The target is the phenylacetic acid degradation protein from Rhodobacterales.

Target sequence: MPTPISTAKRAQIEQSFAAQTMMTTMQAQINELAQGHCVLQCPIVESLRQQHGFGHAALTFALGDVAAGYACLSMIEDGMEVLTAEMKINLLSPCTGGPLRAVGKVVKAGRRLMITQAEVFAHQDGKEVLIALLQGTMVPVPGD

Starting minibinder sequence: QNFNFDLTDPEIMARMAEDYEQQVATLLRIAGDDGDLREEIAEQFEWLLENSDTENFSDEALDALEAAIEAARARRR

Here is the predicted structure of the unmutated complex.
Amino acid sequence: MPTPISTAKRAQIEQSFAAQTMMTTMQAQINELAQGHCVLQCPIVESLRQQHGFGHAALTFALGDVAAGYACLSMIEDGMEVLTAEMKINLLSPCTGGPLRAVGKVVKAGRRLMITQAEVFAHQDGKEVLIALLQGTMVPVPGD
Amino acid sequence: QNFNFDLTDPEIMARMAEDYEQQVATLLRIAGDDGDLREEIAEQFEWLLENSDTENFSDEALDALEAAIEAARARRR
């Protein structure tokens, strides 16, 4: 079982998520939150498809990046936020069918840097398929 | 063909080793002359190298990653 987060941390993350208009545009939802772990889900909204009808690579990146970010936020003290310093995406397969699922994880948490990974899955022929791997770095910063 | 991703999958881990080296290089460019940040980069990736299951990293990827970690520390002196 992943280590649970506090009620206060869950509320912080859910409030942050609700304030992200990007997540509203993507119709994204949080499926799981635990220490160093976040799972997001979204459909392939029609306006976020690329010119051949697949979900846009930017949609895939956004879902994975945000999942990794909240995985990081789940592990740091209240009142801190995270920013993406760098994030590499390996696009492995087309984003052919929804819903998309992103699994964000903290690989190593440091004082100034947190090393992260995310996986993004789509659906092809009724099965979930890994379509992207993200590997990156988040930076804890003071919040408001 | 269905592709099931597993972070413990040896083939996936081997593909990721090159990505770690590139990640260190990028972070060192971001850190510049910030010696404290450069030390943290070296410490975090040294920890990853020592505490990860690296059996599936190619020798070339391991060598490149170790060289990048050394480069992070060279500027502390």
């Amino acid at each position: 079982m992943p280590t649970p987060i506090s009620t206060a941390k869950r509320a912080q993350i859910e409030q942050s998520f609700a304030a992200q208009t990007m997540m509203t545009t993507m119709q994204a939802q949080i499926n799981e939150l635990a220490q160093g772990h976040c799972v997001l889900q979204c459909p392939i909204v029609e306006s976020l498809r690329q010119q051949h009808g697949f979900g846009h690579a930017a949609l895939t990146f956004a879902l994975g990046d945000v999942a990794a970010g909240y995985a990081c936020l789940s592990m740091i003290e209240d009142g801190m936020e995270v920013l993406t310093a760098e994030m590499k995406i390996n696009l492995l397969s087309p984003c052919t069918g929804g819903p998309l699922r992103a699994v964000g994880k903290v690989v190593k948490a440091g004082r100034r840097l947190m090393i992260t990974q995310a996986e993004v899955f789509a659906h092809q022929d009724g099965k979930e398929v890994l379509i992207a791997l993200l590997q990156g770095t988040m930076v804890p910063v003071p919040g408001d | 063909q269905n592709f099931n991703f597993d972070l413990t999958d040896p083939e996936i881990m081997a593909r990721m080793a090159e990505d770690y080296e590139q990640q260190v290089a990028t972070l060192l460019r971001i850190a510049g002359d910030d010696g404290d940040l450069r030390e943290e980069i070296a410490e975090q990736f040294e920890w990853l190298l020592e505490n990860s299951d690296t059996e599936n990293f190619s020798d070339e990827a391991l060598d490149a990653l170790e060289a990048a970690i050394e480069a992070a520390r060279a500027r502390r002196r």

All structures and outcomes below are a model's predictions, plausible but untested by experiment.

## Trial 1

What happens when the starting binder takes L to Y at position 27 and W to Q at position 47?

Result: Predicted affinity decreases sharply. Binder L27 originally rests against target T137, and W47 against target K108. The mutant cannot be placed reliably on the target, so neither mutation can be singled out. The starting design remains the current lead.

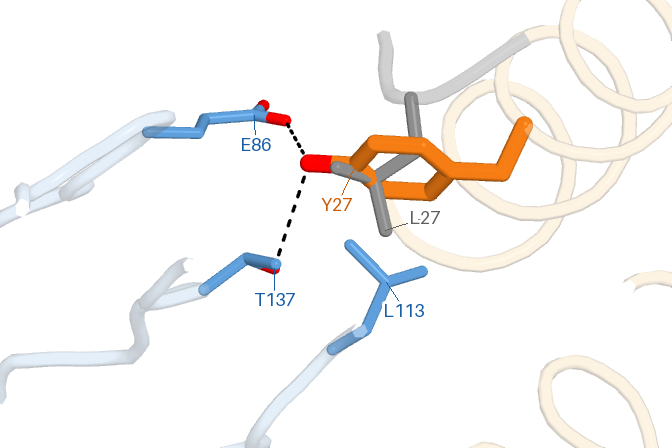
L to Y at position 27, with the old side chain gray, the new one orange, and target E86, L113 and T137 blue. In every panel, a dashed line is a polar contact in that particular model; a bond that most other predictions lack is treated as absent in the text.

## Trial 2

What does N to Y at binder loop position 2 do?

Result: The score is essentially unchanged, and the mutation is not kept. N2 has no stable partner, whereas Y2 lies against target S93 and P94. The binder shifts, and its N4 and F5 gain contacts too, without evident benefit.

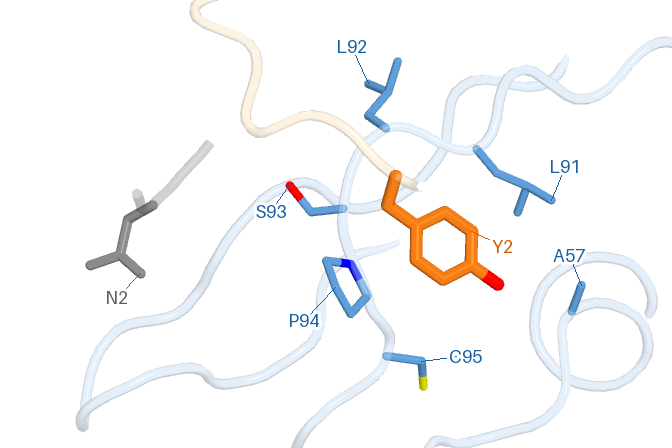
N to Y at position 2 near target S93 and P94, with the old binder overlaid on the new pose.

## Trial 3

How does the binder fare with I to K at position 12 and Q to L at position 44?

Result: It is far superior by the score and becomes the current lead. In helix 1, I12 has no lasting contact, but K12 forms a salt bridge with target E119 and touches target L133. In helix 2, L44 trades the glutamine's hydrogen bond to the target L113 backbone for packing against that residue, while staying against target K108 and I115. The binder also shifts, bringing its L7 onto target L92. Charge pairing and a better nonpolar fit may both help, but their shares cannot be separated.

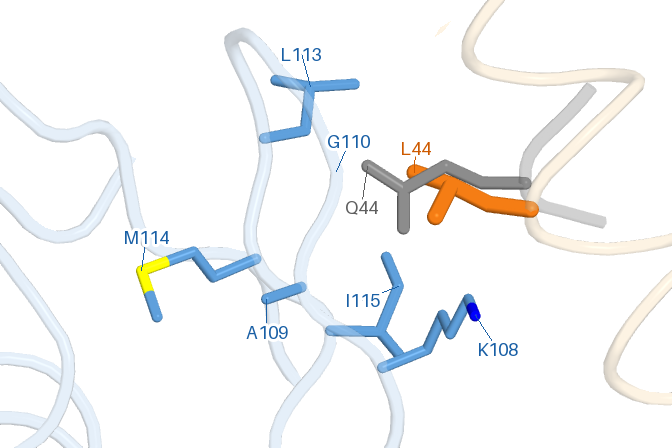
Q to L at position 44, beside target K108, L113 and I115.

## Trial 4

What follows from N to R at position 4 and E to Q at position 40?

Result: Predicted affinity decreases, so both are dropped. Binder R4 turns glancing contacts into packing against target S93 and a hydrogen bond with target Q124. In helix 2, E40 hydrogen bonds to the backbone of target R111, R112 and L113; Q40 loses the bond to R111 and the packing against L113. A neutral amide may suit this backbone less than a carboxylate, though R4 could also be responsible.

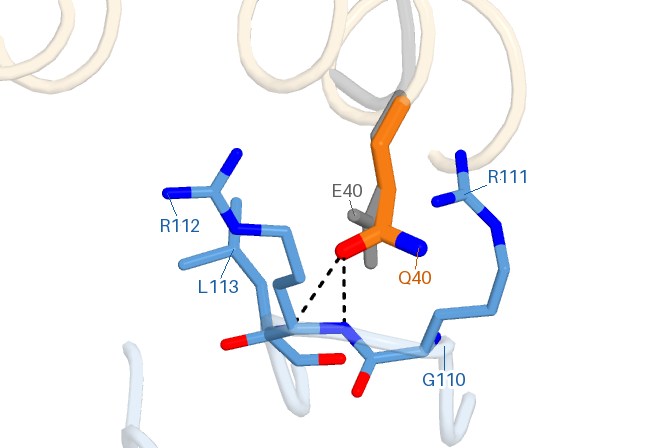
E to Q at position 40, beside target G110 through L113.

## Trial 5

What is the effect of D to N at position 19, in helix 1?

Result: Predicted affinity increases, making this the current lead. Binder N19 gives up a salt bridge with target K88 but still lies against it, keeps the hydrogen bond to target N90, and adds packing and a hydrogen bond with target Q135. Nearby, binder M16 replaces K12 against target L133, and binder Y20 loses its hold on target Q117 and Q135. An amide can donate as well as accept hydrogen bonds, which may suit the target's neighboring amides.

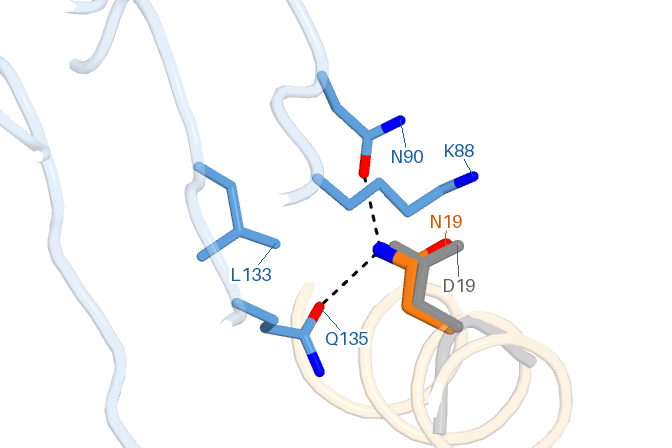
D to N at position 19, among target K88, N90, L133 and Q135.

## Trial 6

How does N to Y at position 2 fare on the current lead?

Result: The two designs score about evenly, and N2 stays. Binder N2 already touches target P94. The larger ring also reaches target F54, but this apparently adds little.

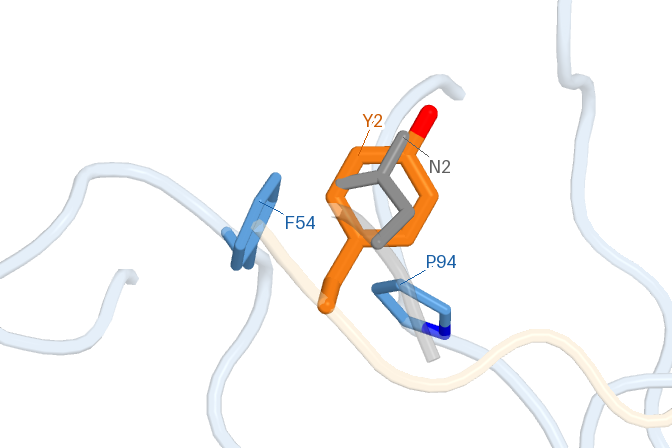
N to Y at position 2, near target F54 and P94.

## Trial 7

What comes of D to N at loop position 6?

Result: Predicted affinity holds about steady, and the current lead stands. Binder D6 has no consistent contact and N6 only grazes target S93, so this charge probably matters little.

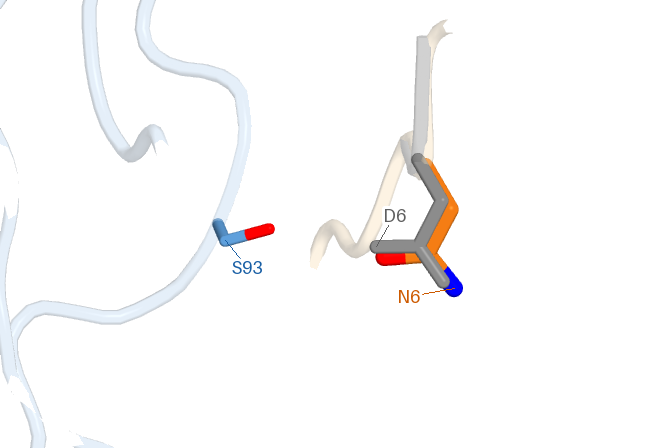
D to N at position 6, near target S93.

## Trial 8

What happens with A to G at position 17, in helix 1?

Result: The score hardly moves, so A17 is retained. Neither residue steadily contacts the target. Glycine can destabilize a helix, but no such cost shows here.

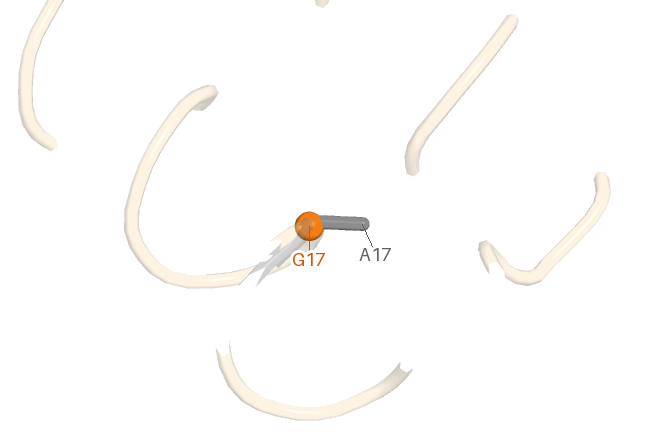
A to G at position 17, with no target residue close enough to draw.

## Trial 9

How do R to K at position 15 and E to I at position 40 affect the binder?

Result: The pair is inferior by the score and is discarded. Binder K15 keeps the arginine's contact with target N90 and adds target L133. Binder I40 still lies against target R111 through L113, but its side chain cannot hydrogen bond to their backbone. Binder E43 also loses its salt bridge with target R111. These polar losses are a plausible cause, although neither mutation is tested alone.

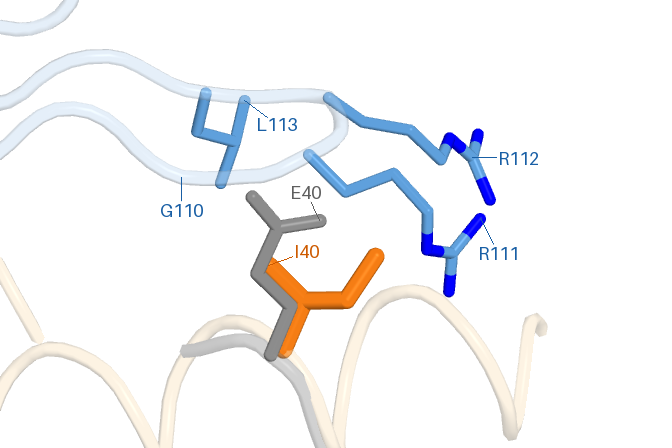
E to I at position 40, beside target G110 through L113.

## Trial 10

What do L to D at position 37 and F to I at position 45 do together?

Result: Predicted affinity decreases greatly, and neither is kept. Binder D37 gains a salt bridge with target R112 but loses the leucine's packing against target R112 and L113. Binder I45 lacks the phenylalanine's contact with target I115. Helix 2 thus loses nonpolar packing, which new contacts from binder Q23 and D36 apparently cannot replace.

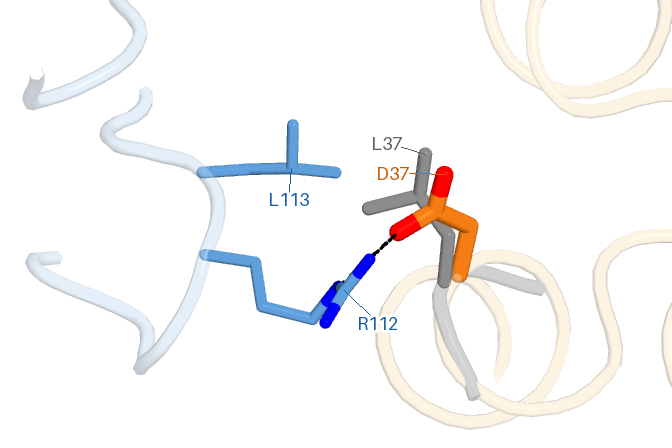
L to D at position 37, next to target R112 and L113.

## Trial 11

How does D to E at position 36, in helix 2, compare?

Result: It is about level by the score, and D36 stays. Binder D36 forms salt bridges with target R111 and R112, which the longer E36 only brushes. Those bridges may contribute little, as is common for charges exposed to water.

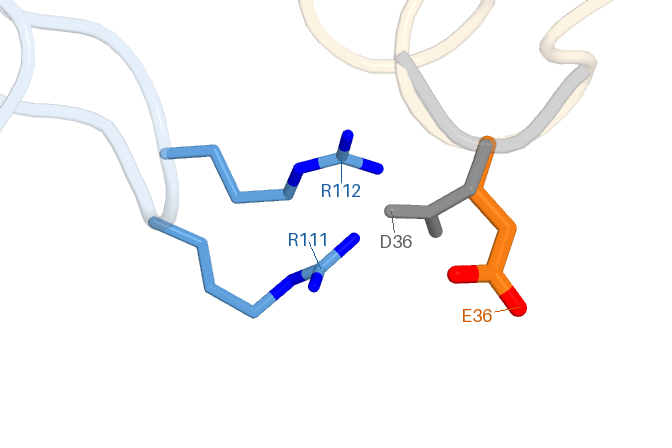
D to E at position 36, next to target R111 and R112.

## Trial 12

What follows from N to Q at position 4?

Result: Predicted affinity is much the same, and the current lead is retained. Binder N4 hydrogen bonds to target S93, whereas Q4 merely skims that loop and target Q124. The bond appears dispensable.

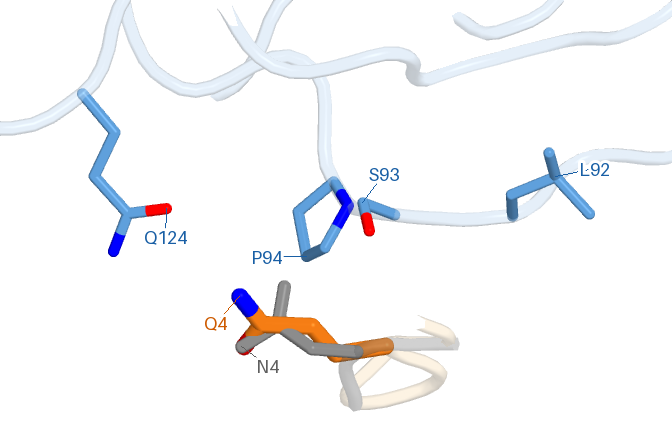
N to Q at position 4, near target L92, S93, P94 and Q124.

## Trial 13

What is the effect of L to F at position 37 with W to Y at position 47?

Result: This design is inferior by the score and is set aside. Binder F37 still meets target R112 and L113, and Y47 still meets target K108. Binder N4 loses its bond to target S93, but that loss is tolerated in trial 12. The contacts do not explain this outcome.

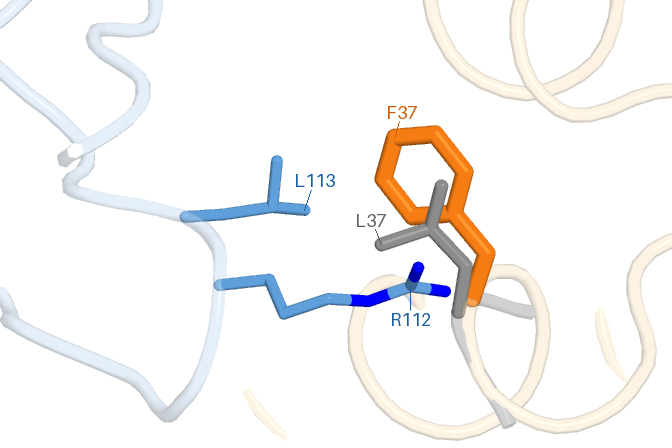
L to F at position 37, next to target R112 and L113.

## Trial 14

How does the binder respond to N to L at position 19 and I to M at position 30?

Result: A large decrease in predicted affinity rules the pair out. Binder L19 fits against target K88, N90 and Q135 without the asparagine's hydrogen bonds, and the contacts of binder K12, R15, M16 and Y20 rearrange. Binder M30 keeps the contact with target E86 and adds target A85. Placing leucine among polar groups is a likely cost, though M30 may contribute.

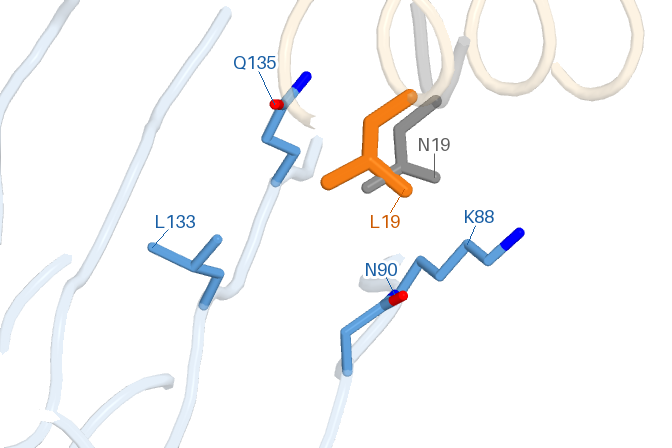
N to L at position 19, among target K88, N90, L133 and Q135.

## Trial 15

What comes of Y to Q at position 20 and L to E at position 37?

Result: The mutant is far inferior by the score, so the current lead stands. Binder Q20 settles against target Q135, which Y20 only grazes. Binder M16 loses its contacts with target L133 and Q135, while binder K12 and R15 reach L133. Binder E37 scarcely meets target R112 and L113. As in trial 10, an acid replacing L37 may cost useful packing, but both trials include a second mutation.

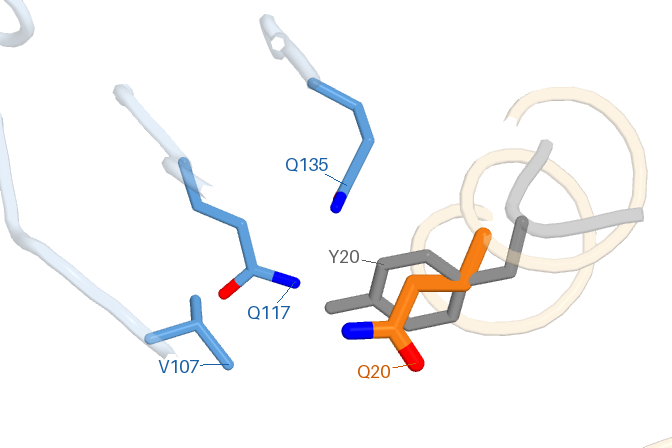
Y to Q at position 20, near target V107, Q117 and Q135.

## Trial 16

What does E to N at position 40 do on its own?

Result: Predicted affinity decreases, and E40 stays. Binder N40 keeps hydrogen bonds to the backbone of target R112 and L113, but loses the bond to R111 and the packing along this stretch. Binder L44 gains contact with target G110. Since Q, I and N all lack the negative charge and the R111 bond, glutamate's charge and reach probably both matter.

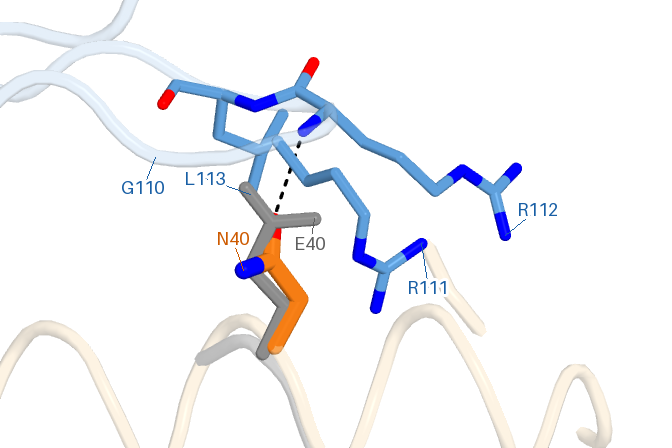
E to N at position 40, beside target G110 through L113.

## What the target wants

The best design comes from trial 5 and is far superior to the start by the score. It carries I to K at position 12, D to N at position 19 and Q to L at position 44.

Final sequence: QNFNFDLTDPEKMARMAENYEQQVATLLRIAGDDGDLREEIAELFEWLLENSDTENFSDEALDALEAAIEAARARRR

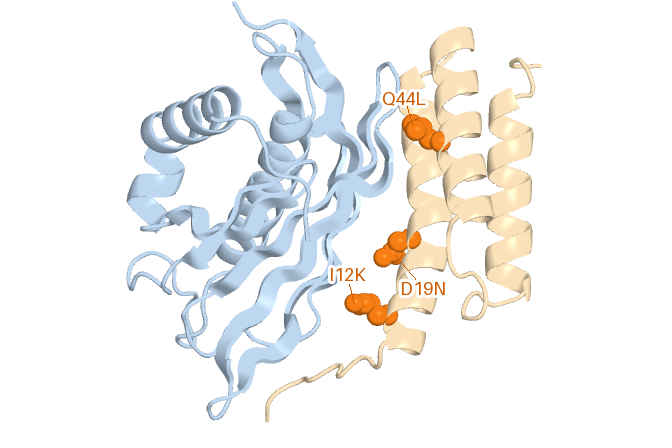
The final complex, with the target pale blue, the binder pale orange and the mutated side chains as orange spheres.

Along binder helix 1, the predictions favor polar partners for the target's strands: an amide at position 19 for target N90 and Q135, and possibly a positive charge at position 12 for target E119. Binder Q22 and Q23 also make hydrogen bonds there, but are never varied.

Along helix 2, they favor glutamate at position 40 for the backbone of target R111 through L113. Around it, nonpolar binder L37, L44 and F45 cover target L113 and I115, and binder W47 lies on target K108, though the evidence for these comes from paired mutations.

The predictions argue against replacing E40 and, less directly, against an acid at position 37, leucine at position 19, or exchanging L27 and W47 together. The mutations tried singly at binder positions 2, 4, 6, 17 and 36 make little difference, so an added contact alone is no promise of higher predicted affinity.